Scientist: This site on a DUF5666 domain-containing protein from Pseudomonadota mixes greasy side chains with charged ones and stretches of exposed backbone. How does a small binder cover the nonpolar parts while satisfying the polar ones?

The target sequence is MTRLRFSARTAAVVALLTAALPLPASAQSTAAAPTRVRATINAVHSSAVDVTDTSGNKATVTLPVDISVTQVAPIEPSAIRAGSYIGTAAVKEPDGTLRALEVHVFPEAMRGTGDGHRPYDLGPNSSMTNGTVEQAGAVTGAQGRTLSVKYKDGEQRIVVPPQVPIVTFEPGRRDDLKAGAHVVMFVRADAQGTLVAQRVLVGKDGMVPPM

The starting 67-residue minibinder is MEKTVVKEMELTDENGDEYKVVATLTFDVDDPMAGAAWHGYLYKKNSDGEYEYIGKTNEFLKELFSQ

The two are predicted to dock like this:
């Protein structure tokens, strides 16, 4: 492992946007979008992993040599504050309250990702809300706290119970993909029908990614 | 739609050698859970004062993209 000790730093920000390439309408992403696979790694091979998804289905997924891995790591609830850009999976209670299943805090560079509110697949009547925290209410004893989350087309109040996972995204390594690791893989089939990972989220230190 | 954010950091080691990290973070702006691609490219300033690529790094990527 190569390490450098650094005593002085100057950071420059250069933002590049990948321009959307014009595609024929019939080739648009809904038919080609990667599939989200929540799974546990059973075995690791030189260019692939064997996984079991949360429904018990087994698959072998090819890992490109340069596969990008993101670690999902827990963070303190105090890291959520006014101005934080977050996403939160939540369920709608019978009384109309949105209760968080998890909260993930985006790195600042990812601010704006998935801005909005839409259905999600993490439980019955679940949703994903991405936006800026306007108010991160005080912790009210055992009930946790309420977040006011603002996005372009609206806002939501999300109740966050005290035991709900709060996480962030960090750089990962290919070596994090080992037997027993819990992952969310974004997968496409190639022309031969082989499943190929596009990106991987891996839980840090055996965590199950909560989203 | 994919977005790539590029950041740079200039560094000096204990021997006075100068380095630059060019880091990229690529993600799908429309998919809240599409994951991300993190890349770091390390350069060292040579005797002619020019930066030459010397390898990949994960150092400082979290810091650079949390600012």
């Amino acid at each position: 492992m190569t390490r450098l000790r650094f005593s002085a730093r100057t950071a420059a920000v250069v933002a590049l946007l990948t321009a959307a390439l014009p595609l024929p309408a019939s080739a648009q992403s809904t038919a080609a979008a990667p599939t989200r696979v929540r799974a546990t790694i059973n075995a690791v091979h030189s260019s692939a992993v064997d996984v079991t998804d949360t429904s018990g289905n087994k698959a072998t997924v090819t890992l490109p040599v340069d596969i990008s891995v993101t670690q999902v790591a827990p963070i303190e609830p105090s890291a959520i504050r006014a101005g934080s850009y977050i996403g939160t999976a939540a369920v709608k209670e019978p009384d109309g309250t949105l209760r968080a299943l998890e909260v993930h805090v985006f790195p600042e560079a990812m601010r704006g990702t998935g801005d909005g509110h839409r259905p999600y697949d993490l439980g019955p009547n679940s949703s994903m809300t991405n936006g800026t925290v306007e108010q991160a209410g005080a912790v009210t004893g055992a009930q946790g706290r309420t977040l006011s989350v603002k996005y372009k087309d609206g806002e939501q109040r999300i109740v966050v119970p005290p035991q709900v996972p709060i996480v962030t995204f960090e750089p990962g390594r290919r070596d994090d993909l080992k037997a027993g690791a819990h992952v969310v893989m974004f997968v496409r089939a190639d022309a031969q029908g082989t499943l190929v990972a596009q990106r991987v989220l891996v839980g840090k230190d055996g965590m199950v990614p909560p989203m | 739609m994919e977005k790539t954010v590029v950041k740079e950091m200039e560094l000096t080691d204990e021997n006075g050698d100068e380095y630059k990290v060019v880091a990229t973070l690529t993600f799908d702006v429309d998919d809240p859970m599409a994951g991300a691609a993190w890349h770091g490219y390390l350069y060292k300033k040579n005797s002619d004062g020019e930066y030459e690529y010397i390898g990949k790094t994960n150092e400082f990527l979290k810091e650079l993209f949390s600012q």

Colleague: Comparing each variant with the incumbent, the best design so far, offers clues. All structures and binding outcomes here are computed predictions, not measurements.

Scientist: In the first trial, is the binder with T26->Y + W38->T a weaker or stronger partner?

Colleague: Far weaker, by prediction. Binder W38, in the third strand, hydrogen-bonds to target T70 and lies against target F169, E170 and P171, while second-strand T26 only grazes target R199. The variant has no reliable modelled placement. Losing the large ring is a plausible cause, but the tyrosine could also contribute.

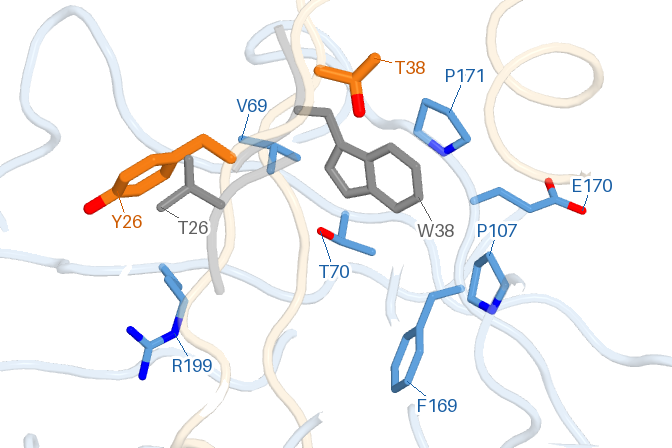
T26->Y + W38->T near target T70, F169, P171 and R199, with old side chains gray, new ones orange and target residues blue. These views use one predicted model apiece and draw its polar contacts as dashes; the discussion ignores those that don't recur across predictions.

Scientist: Rank K3->A + E63->P against the incumbent.

Colleague: The incumbent is predicted to bind more strongly. Binder K3, in the first strand, gives up a glancing contact with target L16 and L17. Position 63 has no steady contact either way, but proline may distort its helix: nearby binder F65 loses its backbone hydrogen bonds to target E108 and A109.

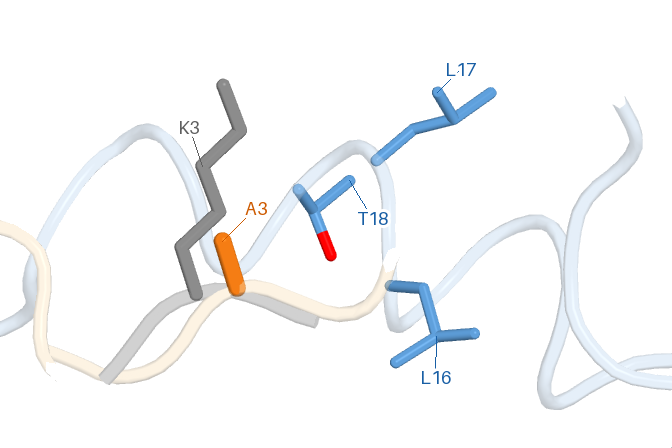
K3->A beside target L16, L17 and T18.

Scientist: With F27->L + A34->I, does binding go down?

Colleague: Yes, it is predicted to drop. In the binder's second strand, F27 covers target A109 and M110, whereas leucine reaches only M110. Loop position 34 just brushes target F186 and R199 with either residue. Binder E2 also loses its salt bridge to target R199. Either substitution could be responsible.

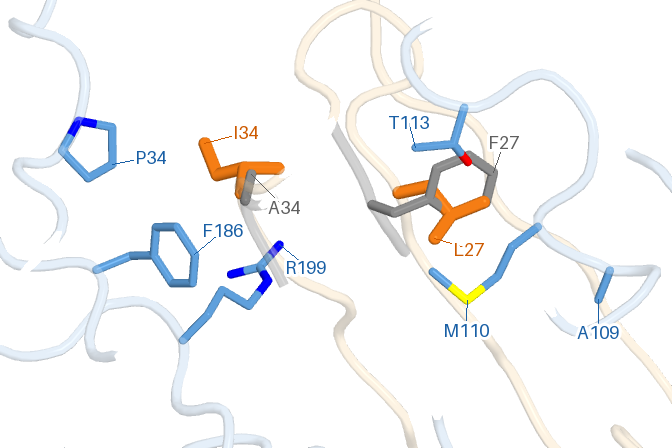
F27->L + A34->I near target A109, M110, F186 and R199.

Scientist: Does L11->M reduce binding?

Colleague: No, predicted binding holds. Methionine keeps this first-strand position against target F6 and adds contact with target R9. One flexible hydrophobic side chain apparently serves as well as the other, so the incumbent stays.

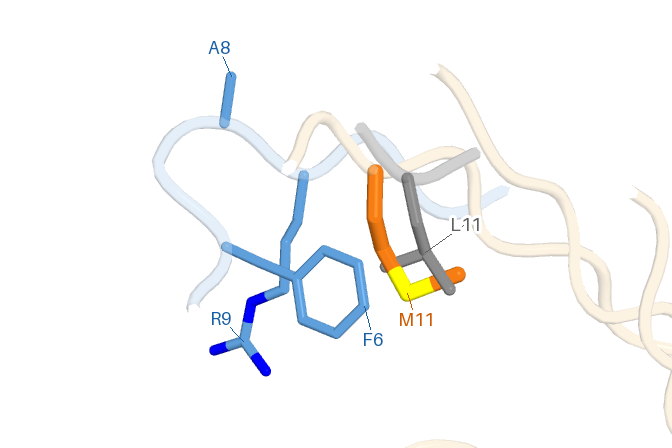
L11->M beside target F6, A8 and R9.

Scientist: Does T4->S + L42->N + E63->Q make a weaker or stronger partner?

Colleague: Weaker, the prediction says. Binder position 4 still skims target A15, L16 and L17, and positions 42 and 63 have no steady target contact before or after. Yet binder Y19 leaves target L4, and binder F65 loses its backbone bonds. The effect may be indirect, perhaps from putting polar asparagine into the third strand.

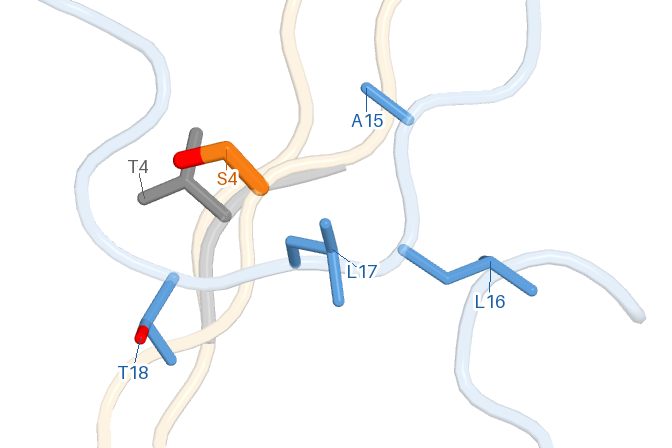
T4->S beside target A15, L16 and L17.

Scientist: Which binds more strongly, E14->M or the incumbent?

Colleague: Neither; they are predicted to be equivalent. Binder E14, in a loop, forms a salt bridge with target R5, and methionine finds no steady partner. That charge pair seems to add little, as is common when water competes for both charges.

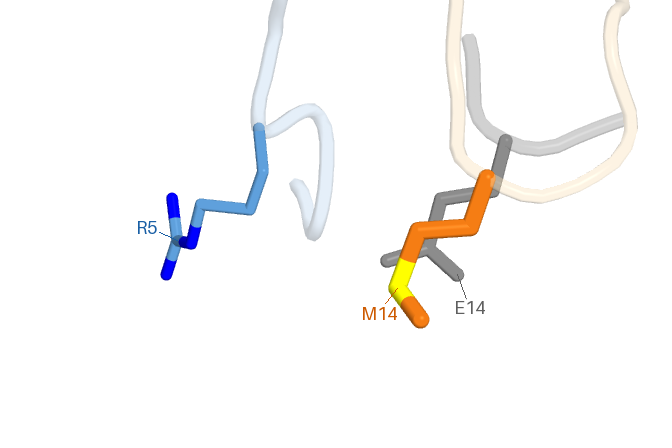
E14->M near target R5.

Scientist: After A36->P, does binding fall?

Colleague: No, it rises in the prediction. This binder loop position keeps its backbone hydrogen bond to target T70, and the proline ring adds packing against target M110 and F169. Nearby, binder P32 gains a backbone bond to target H104. Proline probably both fills nonpolar space and steadies the loop. This variant becomes the incumbent.

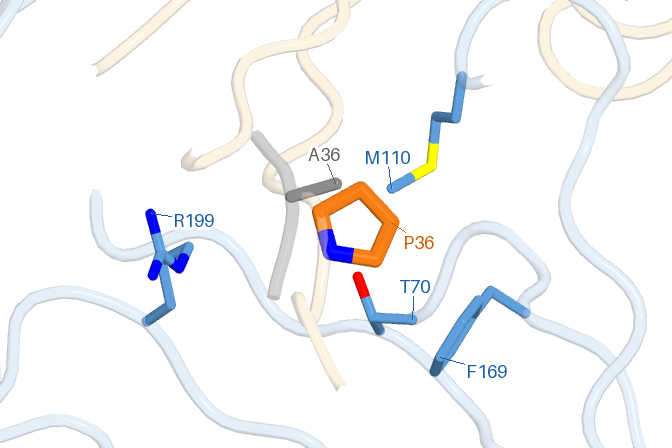
A36->P among target T70, M110, F169 and R199.

Scientist: Does L61->F reduce binding?

Colleague: Yes, a reduction is predicted. Both residues rest on target P171 from the binder's helix, but with phenylalanine, binder N58 loses its hydrogen bond to target G172 and binder F65 its backbone bond to target A109. The bulkier ring may nudge the helix out of place.

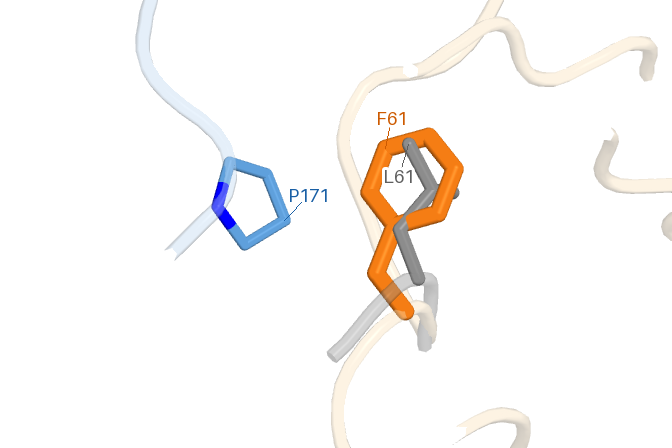
L61->F against target P171.

Scientist: Is V6->T + V29->D + K62->L a weaker or stronger partner?

Colleague: Neither, by prediction. Binder position 6 trades packing on target L17 for light contact with target V14 through L16. Loop position 29 keeps its bond to target G114, which runs between backbones and needs no particular side chain. In the helix, leucine 62 still touches target E170 without lysine's salt bridge. The incumbent stays.

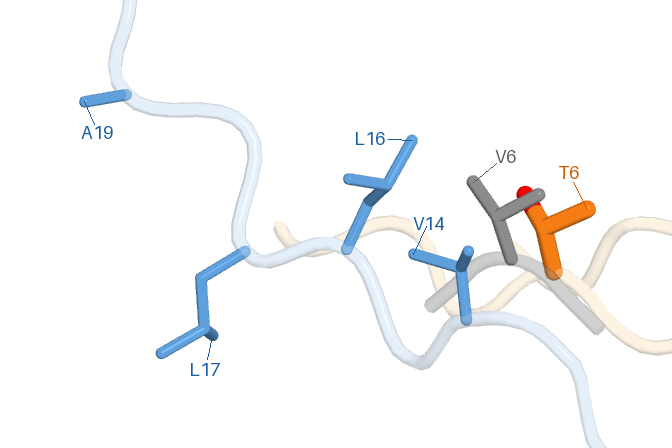
V6->T near target V14, L16 and L17.

Scientist: How does T4->V rank against the incumbent?

Colleague: The incumbent is expected to bind more strongly. This first-strand position merely shifts from grazing target L17 to grazing target A15, which explains little. Farther away, binder P32 loses its bond to target H104 and binder M33 leaves target F186 and L201, though the connection is unclear.

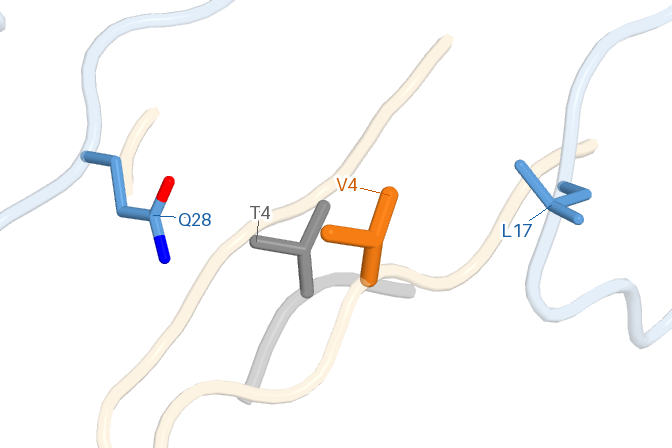
T4->V near target L17.

Scientist: With G35->L + L42->V + K62->V, does binding go down?

Colleague: No, predicted binding goes up. Leucine 35 keeps the binder loop's backbone bond to target R199 and adds packing on target F186, R199 and L201, a greasy patch that glycine has no side chain to cover. Valine 42 gives up contact with target L4, and valine 62 lies against target E170 and P171 without a salt bridge. The added nonpolar cover is a likely reason, though no substitution is isolated. All three carry forward.

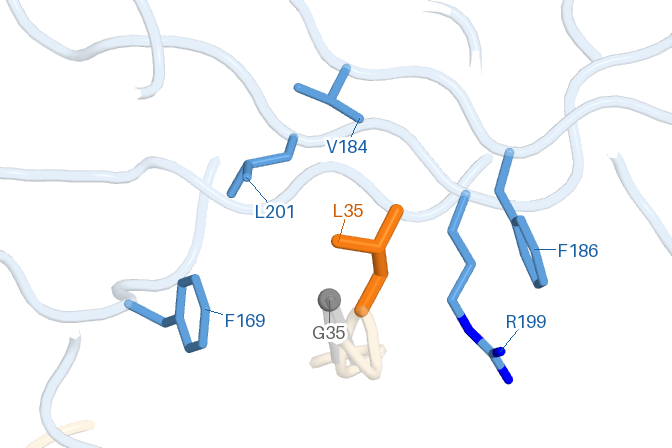
G35->L among target F186, R199 and L201.

Scientist: Does K7->R + A34->G reduce binding?

Colleague: No, it is predicted to increase it. In the binder's first strand, lysine barely reaches target V14, whereas arginine lies against target V13. Position 34 stays only lightly engaged, but glycine may let the loop settle: binder P32 regains contacts with target H104 and M128 that the preceding trial gives up, although binder L35 leaves target L201. The pair shares the credit and joins the incumbent.

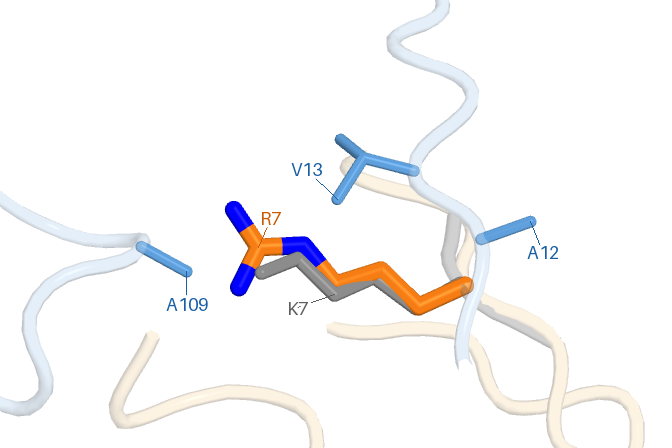
K7->R beside target A12 and V13.

Scientist: Is M33->N + W38->F a weaker or stronger partner?

Colleague: Neither, in the prediction, although the binder shifts position. M33 in its loop packs against target Y120, M128, F169 and M211; asparagine keeps M211 and hydrogen-bonds to target H104 and Y120. Phenylalanine 38 lacks tryptophan's hydrogen bonds but still covers target F169, E170 and P171. That suggests the aromatic surface matters most there, unless the substitutions offset each other. The incumbent stays.

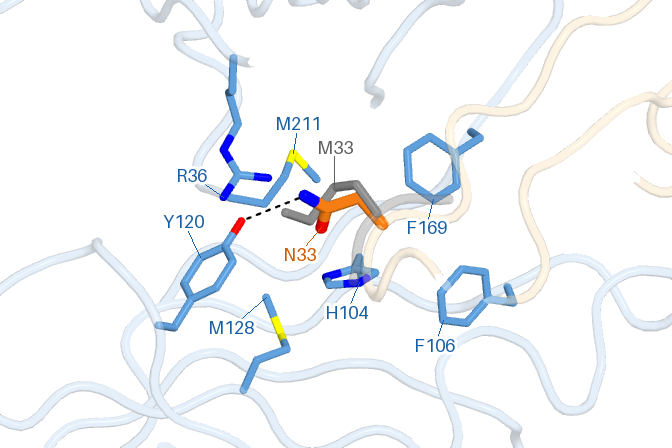
M33->N among target H104, Y120, M128 and M211.

Scientist: Rank L11->K + A37->L + L64->A against the incumbent.

Colleague: The incumbent is the stronger predicted binder. Lysine 11 loses leucine's packing on target F6 and R9, plausibly because a positive charge suits neither a phenyl ring's edge nor an arginine. Binder position 37 still touches target R199, helix position 64 loses a faint contact with target A11, and the binder moves. The blame cannot be separated.

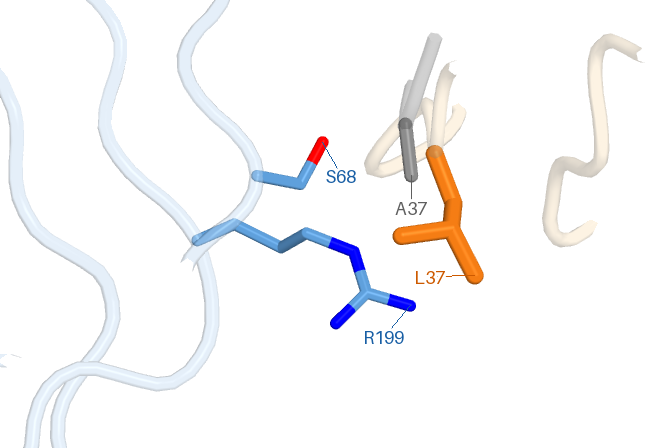
A37->L near target S68 and R199.

Scientist: Does binding drop after E8->Q?

Colleague: No, it is predicted to stay level. Binder E8 pairs its backbone with target A12, while glutamine only brushes target R9 and T10. Neither the charge nor that bond seems decisive, and the incumbent stays.

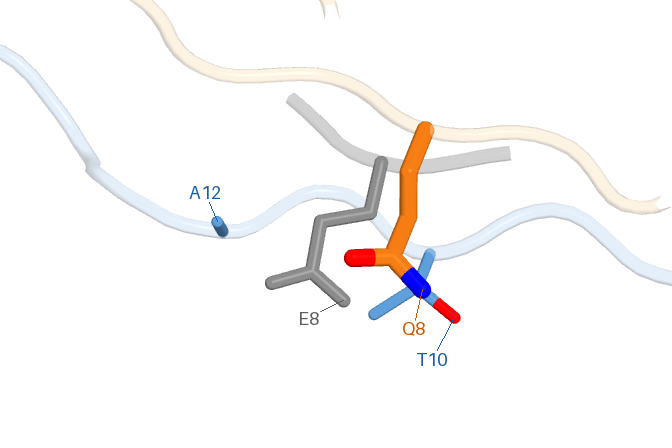
E8->Q near target T10 and A12.

Scientist: Does N58->W reduce binding?

Colleague: Yes, according to the prediction. Binder N58, in the loop before the helix, touches target P171 and hydrogen-bonds to the backbone of target G172. Tryptophan trades both for packing on target R173, and the binder shifts, pulling its P32 from target H104 and M128. A small polar group seems to fit this turn better.

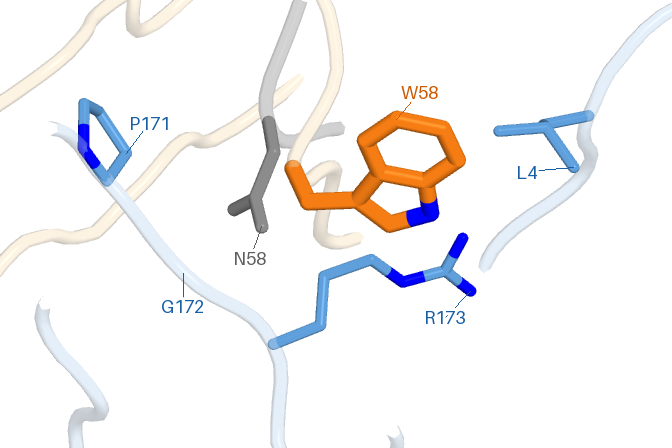
N58->W near target P171, G172 and R173.

Scientist: Is P32->R + E63->V a weaker or stronger partner?

Colleague: Weaker, as modelled. Arginine 32 adds packing on target R118 and Y120, but loses the bond to target H104 and brings positive charge close to target R36 and R118. Valine 63 removes a salt bridge that the incumbent's E63 makes with target R9. Both changes look electrostatically unfavorable, and either could account for the result.

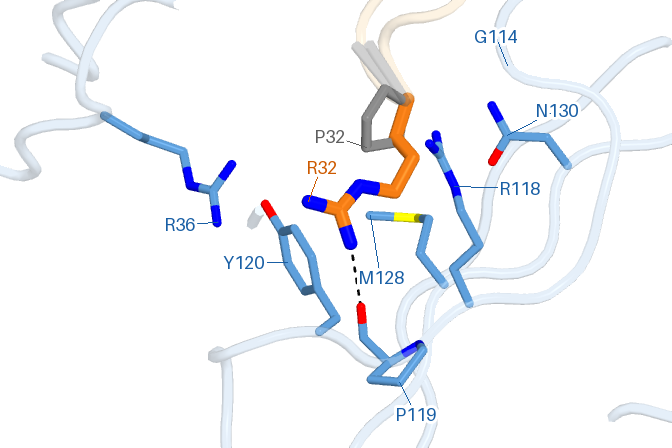
P32->R among target R36, R118, Y120 and M128.

Scientist: Which binds more strongly, Y19->F or the incumbent?

Colleague: The incumbent, by prediction. Binder Y19, in the second strand, lies against target L4 and F6, while phenylalanine keeps no steady contact. The hydroxyl may help position the ring, though the contacts do not show how.

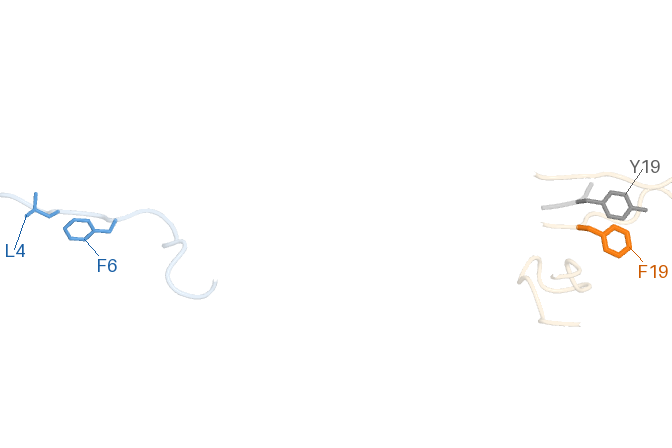
Y19->F near target L4 and F6.

Scientist: Which design is best overall?

Colleague: The one carrying K7->R + A34->G + G35->L + A36->P + L42->V + K62->V, predicted to bind far more strongly than the start.

Its sequence is MEKTVVREMELTDENGDEYKVVATLTFDVDDPMGLPAWHGYVYKKNSDGEYEYIGKTNEFLVELFSQ

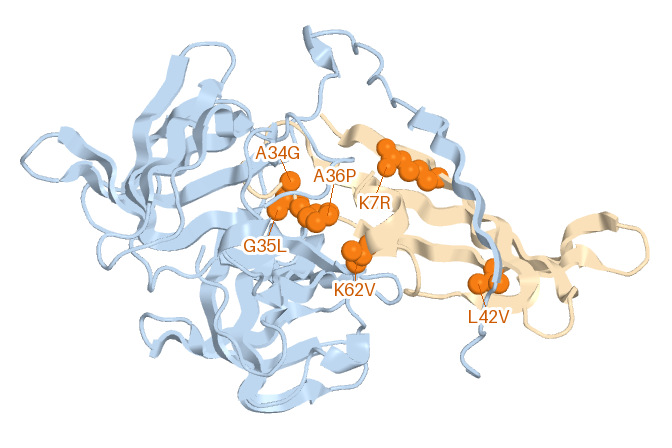
The final complex, with the target pale blue, the binder pale orange and side chains that differ from the start as orange spheres.

Scientist: So what does this target want from a binder?

Colleague: The predictions favor a closely fitted, largely nonpolar loop at binder positions 32 to 36. Proline 36, against target T70 and M110, is the one gain isolated by a single substitution. Leucine 35 on target F186 and R199, and glycine 34, each arrive in favorable combinations. Position 33 appears to accept either packing or hydrogen bonding.

Around that loop, they favor an aromatic residue at binder 38 over target F169 through P171, small polar N58 at target G172, and leucine rather than phenylalanine at binder 61. Binder F27 and F65 sit against target A109. The binder's first strand pairs with the target's backbone, while leucine or methionine at binder 11 and tyrosine at binder 19 cover target F6.

The salt bridges from binder positions 14 and 62 look dispensable. Every variant replacing binder T4 or E63 is predicted weaker, though E63 never changes alone. The predictions argue against extra bulk at binder 58 and 61 and, less certainly, against a small residue at 38, proline within the helix, and positive charge at 11 or 32, beside the target's arginines.